Binder substitutions at a GHKL domain-containing protein from Aminicella lysinilytica

A tyrosine on one of the target's strands marks this site, with hydrophobic neighbours and charged side chains around it. The target is a GHKL domain-containing protein from Aminicella lysinilytica, possibly just one domain of it, and the binder is a 71-residue miniprotein. All structures are computed, and every binding outcome is a prediction drawn from them, not a measurement.

Target sequence: MKRGEYQKCREYLESLCVDTEAVNSLIPISDMAIAALINNYREMCLKKRIPLELDIEDNMSGIVCTVYEANKIIGNLLQNAYDEASLQPGGSTAYGIRLNIFKRSGMTTIRISNKVTDVSKIVEICEFGHSGKSGHDGIGLNNIMQIVDRHGGVFYWEIKEKNIINFIVKIPNRVE

Starting binder: MSLNEEFFKKARSIVRKAKKGEKVEPLSKKDIKRMIKLIEAILEPDGDTFNFNGLSKEDFKIAKKVLKKQL

Co-folded model of the target and the binder:
């Protein structure tokens, strides 16, 4: 959703007697483009009956990367999670997608969690994309790695119990 | 090879050698400090995490201890 379209949608919701604070509290990110990106995936997930849980503790105003870079990180992570969650049964009891954004010890962390059907296959895809050997970077891992490298951060994944994968990006905050 | 990928490759090598009792080749002081900073960021509490690109939290603690001994 382009920024102008997001603003019109937000104004329409407010005119329907929705509490302005309730609308603003849905995506507590300082930049409107990043908030619009996340809200777009919320709408996409709703249409597919994929639960999307947002736990946003930091508004990302202190992250050293540009808005464009932040959008590429979050967009690539959300698209990957959306594609995988779309392969799962939907509904209110589904794991869905969980997005966590928080600041700890001078680093901003962006973590996306989703359930995977075939852990071994996902690990193989991540390892090929991570290495760049086969050109299997159809899910944007090279873009994330380039941004992380530029800013001295780190990008990795982890497997939790019950076939849940976390993708984690940590980017330094500006000093001060 | 990306710096992110190089970091994990070096960390895996350090852990593997430490577990086998093999000597870890010295790294530059610059590389050691950079790696420790990233390991500390990874070890920062952020929920129930068990594996990091095939390395556990204990593996990163081993790598950090080895790297600190080289300073």
């Amino acid at each position: 959703m382009k920024r102008g379209e997001y603003q019109k949608c937000r104004e329409y919701l407010e005119s329907l007697c929705v509490d302005t604070e309730a609308v603003n509290s849905l995506i507590p990110i300082s930049d409107m483009a990043i908030a619009a990106l996340i809200n777009n995936y919320r709408e996409m997930c709703l249409k597919k009956r994929i639960p999307l849980e947002l736990d946003i503790e930091d508004n990302m105003s202190g992250i050293v990367c540009t808005v464009y870079e932040a959008n590429k990180i979050i967009g690539n992570l959300l698209q990957n999670a959306y594609d995988e969650a779309s392969l799962q049964p939907g509904g209110s009891t589904a794991y869905g997608i969980r997005l966590n954004i928080f600041k700890r010890s001078g680093m901003t962390t962006i973590r996306i969690s989703n359930k995977v059907t075939d852990v071994s296959k996902i690990v193989e895809i991540c390892e090929f994309g991570h290495s760049g050997k086969s050109g299997h970077d159809g899910i944007g891992l090279n873009n994330i790695m380039q941004i992380v490298d530029r800013h001295g951060g780190v990008f990795y994944w982890e497997i939790k119990e019950k076939n849940i994968i976390n993708f984690i990006v940590k980017i330094p905050n500006r000093v001060e | 090879m990306s710096l992110n990928e190089e970091f994990f490759k070096k960390a895996r090598s350090i852990v593997r050698k430490a577990k086998k009792g093999e000597k870890v080749e010295p790294l530059s002081k610059k590389d050691i400090k950079r790696m420790i900073k990233l390991i500390e960021a990874i070890l920062e509490p952020d929920g129930d995490t068990f594996n990091f690109n095939g390395l556990s939290k204990e593996d990163f603690k081993i790598a950090k201890k080895v790297l600190k001994k080289q300073l």

Residues numbered above 100, including that tyrosine, Tyr156, belong to the target; all lower numbers belong to the binder. Each step alters the template, meaning the best design so far.

1. The substitutions are p.Ser2Gly/p.Phe8Leu/p.Glu44Gln. Ser2 grazes Met145 and Asp149, Phe8 in the first helix rests on Val154 and Tyr156, and loop residue Glu44 lies against Arg104 and hydrogen-bonds to Ser105. Predicted binding strength for the variant seems lower than for the template, which stays. No reliable pose emerges. A smaller hydrophobe at 8 or the lost charge at 44 could each be responsible.

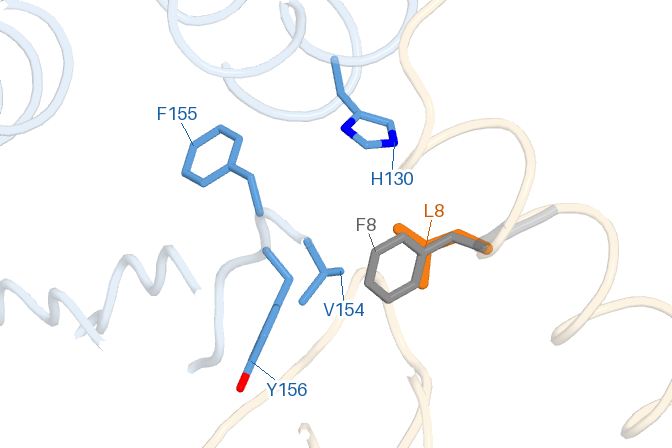
Close-up of p.Phe8Leu laid onto the template's pose, with the old side chain gray, the new one orange, and target residues His130, Val154, Phe155 and Tyr156 blue. The close-ups each come from a single predicted structure, whose polar contacts are dashed; the discussion ignores those that don't recur across predictions.

2. The substitution p.Ala11Val enlarges a first-helix residue with no steady target contact. In its presence, modelled binding appears enhanced, and the variant becomes the template. Val11 also stays clear of the target, while packing on Trp157 passes from Asn53 to Phe52. The contacts do not explain the gain; better packing within the binder is one possibility.

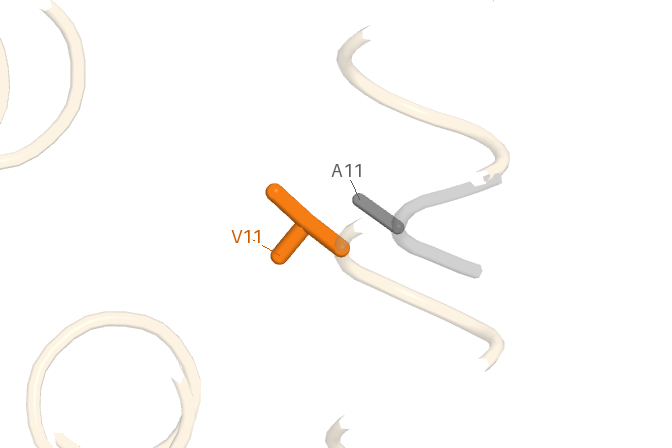
Close-up of p.Ala11Val, with no target residue near enough to draw.

3. The substitution p.Glu44Lys reverses the charge of the loop residue lying against Arg104. After this change, the predicted affinity is much lower, and the template stands. The variant has no dependable pose. With Arg104 and Lys170 nearby, a lysine is probably repelled where an acid is welcome.

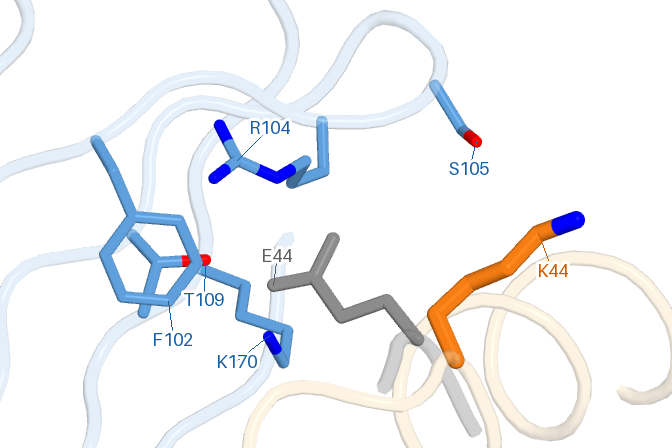
Close-up of p.Glu44Lys with target Phe102, Arg104, Ser105, Thr109 and Lys170.

4. Here the pair is p.Phe8Tyr/p.Asn53Arg. Phe8 covers Val154 and Tyr156, and loop residue Asn53 only brushes Glu127. In terms of predicted binding, the pair makes the binder inferior to the template and is dropped. The model cannot place it with confidence. A hydroxyl may suit the hydrophobic patch poorly, or arginine may be too long for position 53.

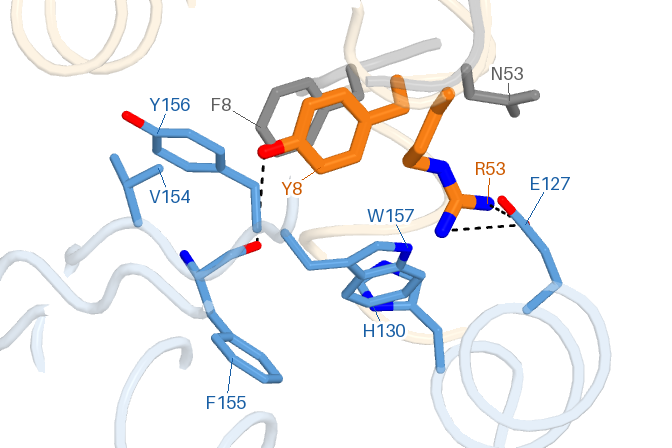
Close-up of p.Phe8Tyr/p.Asn53Arg with target Glu127, His130, Val154, Phe155, Tyr156 and Trp157.

5. This step introduces p.Asp48Asn/p.Phe50Lys/p.Phe52Tyr. Loop residue Asp48 forms salt bridges with Arg111 and Lys160 but sits close to the like-charged Glu158. On the binder's strand, Phe50 contacts Tyr156 and Glu158, and Phe52 contacts Tyr156 and Trp157. Computed binding strength seems higher than for the template, so all three are kept. Asn48 and Lys50 make only glancing contacts, whereas Tyr52 lies on Tyr156 and Glu158. Thr49 now meets Glu158, and Asn51 pairs its backbone with Ile159. Less repulsion at Glu158 and better strand pairing may both help, though no substitution is isolated.

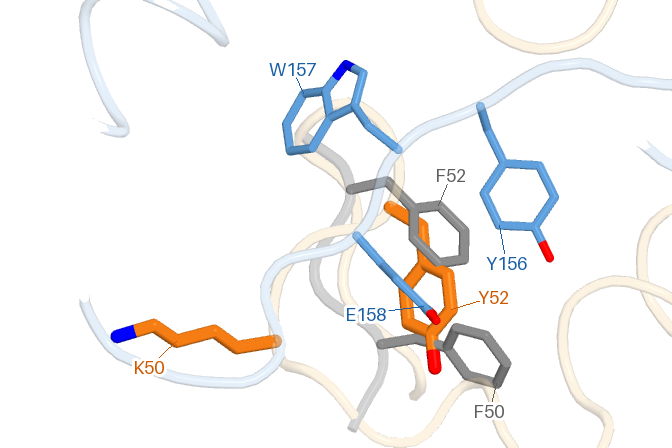
Close-up of p.Phe52Tyr and p.Phe50Lys with target Tyr156, Trp157 and Glu158.

6. The substitution p.Leu3Phe alters a first-helix residue that leans on Asp149 and hydrogen-bonds to it through the backbone. With it, predicted binding appears sharply diminished, and the template is unchanged. No credible pose is found. The rigid ring may keep the start of the helix from approaching Asp149.

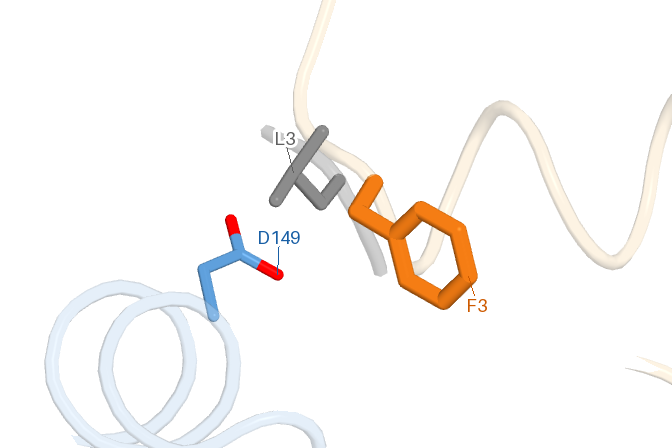
Close-up of p.Leu3Phe with target Asp149.

7. The loop receives p.Glu44Asp/p.Thr49Gly. Glu44 lies on Arg104 and forms a salt bridge with Lys170, while Thr49 rests against Glu158. After these substitutions, the expected affinity is higher, and both enter the template. Asp44 bridges to both Arg104 and Lys170, and Asp46 also pairs with Arg104. The Gly49 backbone hydrogen-bonds to Glu158, and backbone pairing with Ile159 moves from Asn51 to Lys50. The shorter acid and the flexible glycine plausibly let the loop settle more snugly.

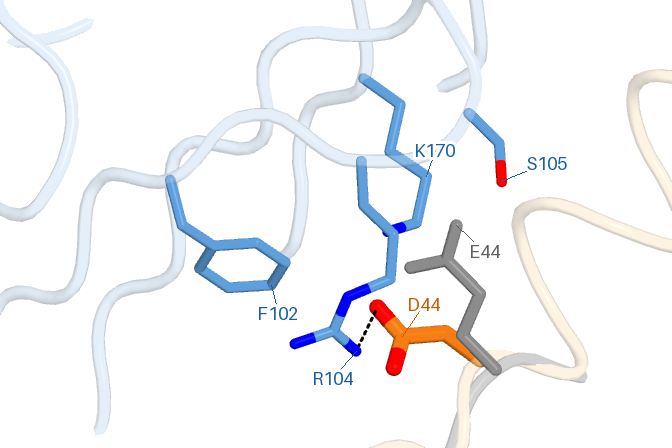
Close-up of p.Glu44Asp with target Phe102, Arg104, Ser105 and Lys170.

8. The substitutions are p.Asn4Arg/p.Phe7Trp/p.Ala41Asp. In the first helix, Asn4 nestles against Val148, Val154 and Phe155, hydrogen-bonding to Asp149 and the Phe155 backbone, and Phe7 touches Val154. Ala41, in the second helix, contacts Met107 and Lys170. For binding, the set is predicted to make the binder far inferior to the template, and it is discarded. The pose is unresolved. Crowding at 4 or 7, or a charge against Met107, could be the cause.

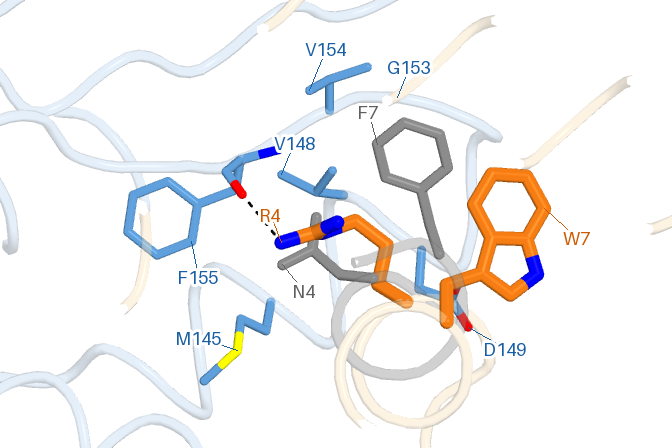
Close-up of p.Asn4Arg and p.Phe7Trp with target Met145, Val148, Asp149, Gly153, Val154 and Phe155.

9. The first helix receives p.Glu5Phe/p.Phe7Met. Glu5 lies against His130 and Met145, and Phe7 against Val154. Modelled binding strength seems lower than for the template, which is retained. Phe5 turns to Glu127, and Met7 hardly reaches Val154. New polar contacts appear, from Arg12 to Glu127, Asp44 to Ser105 and Asn51 to Ile159, but they may not repay the lost packing on Met145 and Val154.

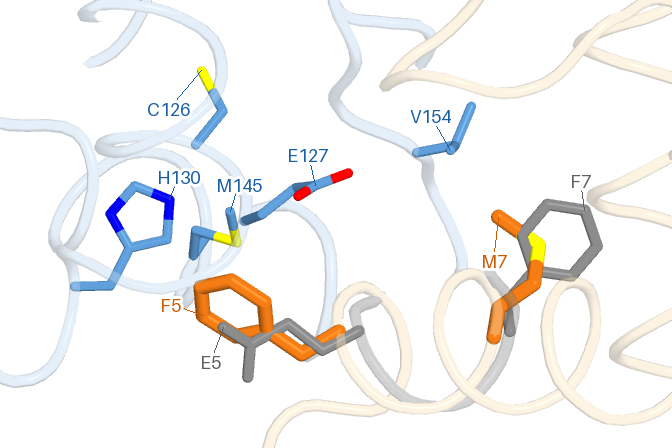
Close-up of p.Glu5Phe/p.Phe7Met with target Cys126, Glu127, His130, Met145 and Val154.

10. This step combines p.Ser2Asn/p.Gly49Tyr. Ser2 skims Met145 and Asp149, and the Gly49 backbone bonds to Glu158. In their presence, computed binding appears greatly diminished, so neither is kept. No trustworthy pose results. A loop that accepts threonine or glycine may lack room for tyrosine, although Asn2 could also contribute.

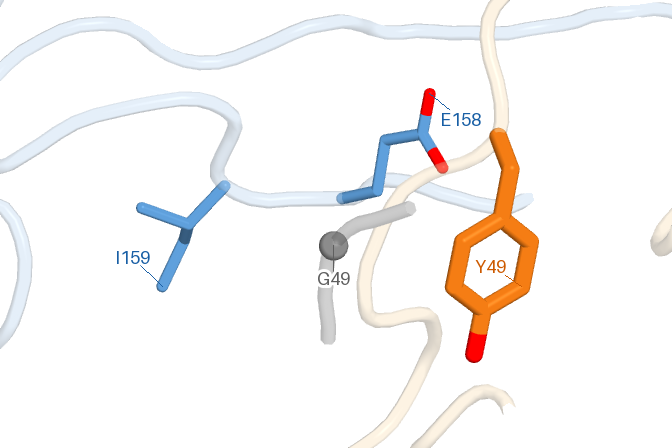
Close-up of p.Gly49Tyr laid onto the template's pose, with target Glu158 and Ile159.

11. The substitutions are p.Asn4Gln/p.Gly47Leu/p.Asn48Gln. Asn4 bonds to Asp149 and Phe155, while loop residues Gly47 and Asn48 just graze Glu158. Afterwards the predicted affinity is much lower, and the template stays. The variant finds no convincing placement. The longer amide may misalign the bond to Phe155, or leucine may distort the loop; the effects cannot be separated.

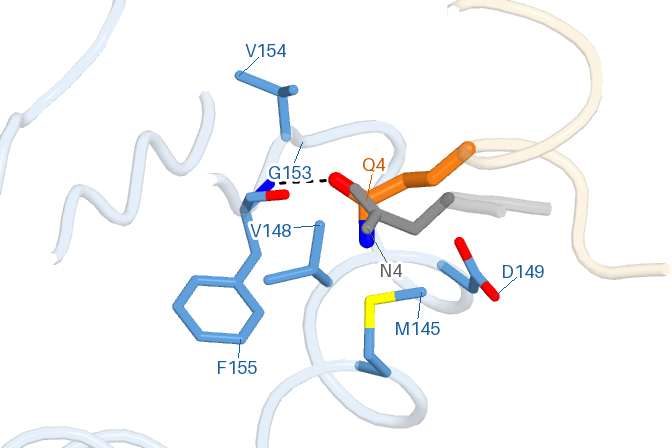
Close-up of p.Asn4Gln with target Met145, Val148, Asp149, Gly153, Val154 and Phe155.

12. Here the pair is p.Asn4Tyr/p.Asn51Ile. Asn4 sits among Val148, Val154 and Phe155, and strand residue Asn51 lightly touches Tyr156, Trp157 and Glu158. In modelled binding, the pair leaves the binder inferior to the template and is set aside. Tyr4 keeps the hydrogen bonds to Asp149 and Phe155 but packs on His130, Met145 and Phe155. Ile51 meets Trp157 and pairs with the Ile159 backbone. Meanwhile Glu5 loses Met145, Phe7 loses Val154 and Phe8 loses Tyr156, suggesting that the ring is accommodated by displacing the helix.

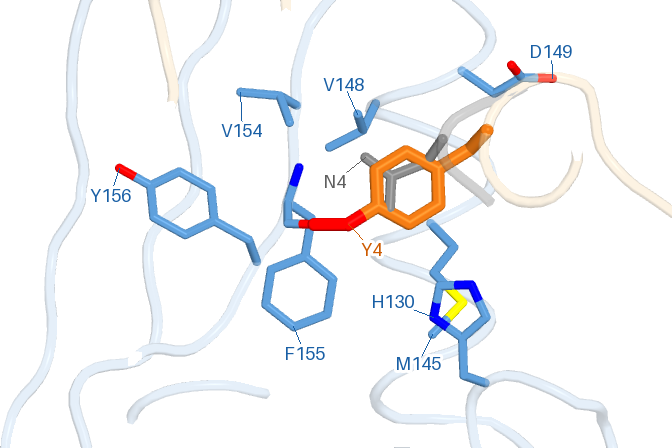
Close-up of p.Asn4Tyr with target His130, Met145, Val148, Asp149, Val154, Phe155 and Tyr156.

13. This step introduces p.Asn51Gln/p.Asn53Ser. Both asparagines touch the target only lightly, Asn51 along Tyr156 to Glu158 and Asn53 at Trp157. Predicted binding strength seems lower than for the template, so the pair is dropped. Yet Gln51 packs and pairs with Ile159, Ser53 packs on Trp157 and bonds to its backbone, and Lys50 gains a salt bridge with Glu161. These contacts leave the decline unexplained.

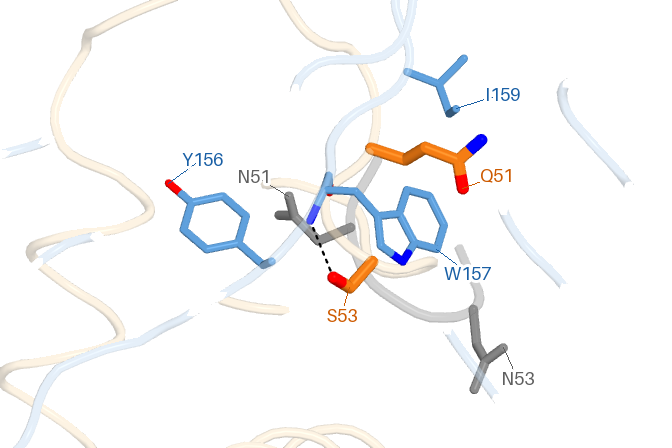
Close-up of p.Asn51Gln/p.Asn53Ser, the old binder laid onto the new pose, with target Tyr156, Trp157 and Ile159.

14. The substitutions are p.Glu5Gln/p.Asn51Gln. Glu5 contacts His130 and Met145, and Asn51 brushes the target strand. With both present, predicted binding appears enhanced, and the variant becomes the template. Gln5 rests on Met145, joined by Ser2, while Asn4 leaves Val154. Gln51 again pairs with the Ile159 backbone. Since step 13 shares Gln51, the difference presumably lies in gaining Gln5, keeping Asn53, or both. A neutral amide may sit more easily than an acid against methionine.

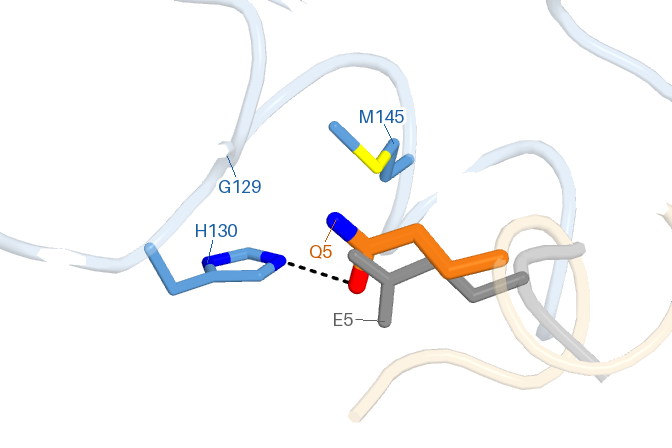
Close-up of p.Glu5Gln with target Gly129, His130 and Met145.

15. Here the pair is p.Asn4Trp/p.Pro45Glu. Asn4 packs on Val148 and Phe155 and keeps its hydrogen bonds, while loop residue Pro45 grazes Arg104. After the change, the computed affinity is far lower, and the template stands. No pose can be trusted. Tryptophan may overfill the space at 4, and losing proline may loosen the loop.

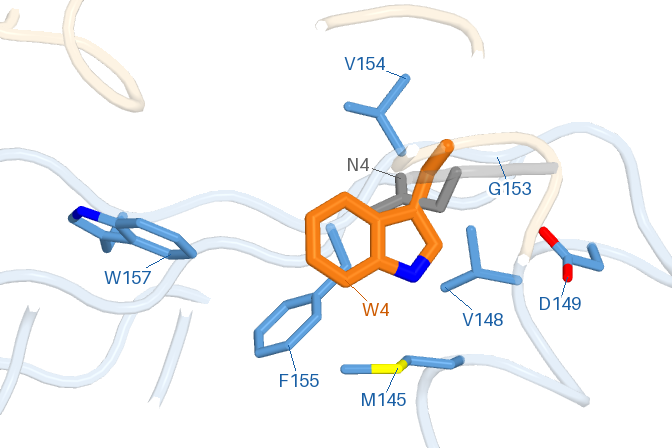
Close-up of p.Asn4Trp with target Met145, Val148, Asp149, Gly153, Val154, Phe155 and Trp157.

16. This step combines p.Ile42Glu/p.Asp44Trp/p.Asn53Trp. Ile42 in the second helix rests on Tyr156, and Asp44 forms a salt bridge with Arg104. Asn53, in this template, packs on Tyr156 and Trp157 and hydrogen-bonds to the latter. For binding, the set is expected to make the binder far inferior to the template, and it is not kept. The placement is uncertain. Any of the three could be costly: a charge replaces hydrophobic packing, and bulky rings replace small polar partners.

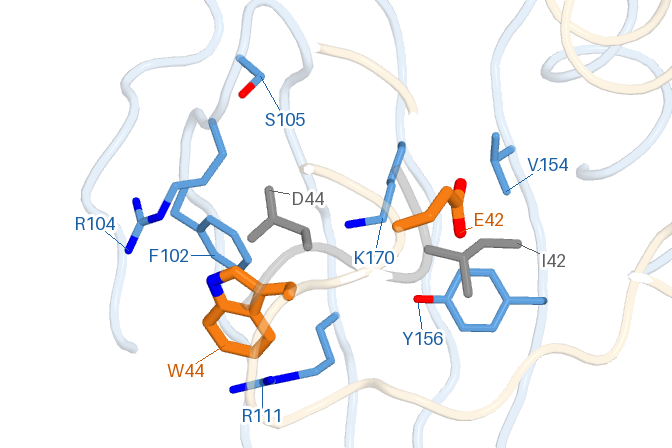
Close-up of p.Asp44Trp and p.Ile42Glu with target Phe102, Arg104, Ser105, Arg111, Val154, Tyr156 and Lys170.

17. The substitutions are p.Arg34Phe/p.Gly47Ala. Arg34 in the second helix has no lasting target contact, and Gly47 skims Glu158. Predicted binding strength seems much higher than for the template, and both are carried forward. Phe34 lies on Gly152, while Ala47 still only skims Glu158. Asp44 regains its salt bridge with Lys170 but stops packing on Arg104, Asp46 loses its backbone bond to Arg111, and Tyr52 hydrogen-bonds to Glu158. Glycine leaves backbone open for a ring to cover, and alanine may steady the loop, but neither is tested alone.

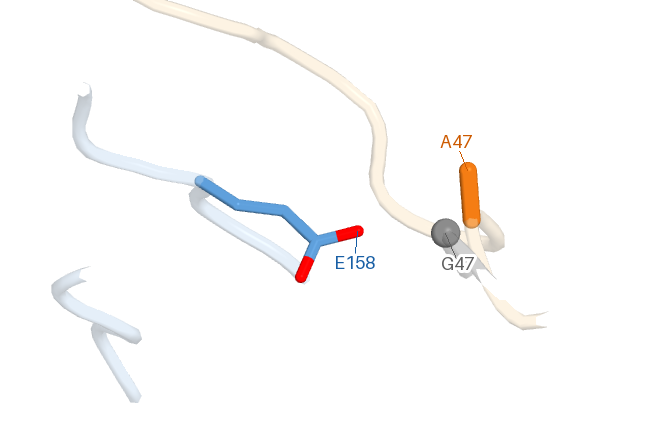
Close-up of p.Gly47Ala with target Glu158.

The step 17 design is the best overall, with a confidently modelled interface and predicted binding far above the start. It carries p.Glu5Gln/p.Ala11Val/p.Arg34Phe/p.Glu44Asp/p.Gly47Ala/p.Asp48Asn/p.Thr49Gly/p.Phe50Lys/p.Asn51Gln/p.Phe52Tyr.

Final binder: MSLNQEFFKKVRSIVRKAKKGEKVEPLSKKDIKFMIKLIEAILDPDANGKQYNGLSKEDFKIAKKVLKKQL

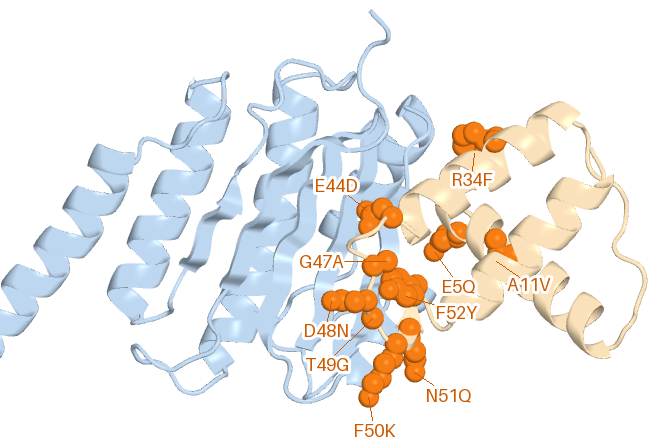
The whole final complex, target pale blue and binder pale orange, with side chains that differ from the start as orange spheres.

The predictions favor hydrophobic cover for target Val154 and Tyr156, supplied by binder Phe7, Phe8, Leu38 and Ile42, with Phe34 on Gly152 and a small Ala41 on Met107. At the start of the first helix they favor Leu3 and a compact Asn4 bonding to Asp149 and Phe155, with neutral Gln5 on Met145. Opposite Arg104 and Lys170 they favor short acids at 44 and 46. Along target Trp157 to Ile159 they favor backbone pairing through positions 50, 51 and 53, with Tyr52 on Tyr156 and Glu158, Asn53 retained, and small or neutral residues at 47 to 49.

The clearest things to avoid, each tested alone, are lysine at 44 and phenylalanine at 3. Larger residues at 4, bulky ones at 47, 49 or 53, and acids at 41 or 42 also look unfavorable, though they appear only in combinations. Added polar contacts alone do not guarantee better predicted binding.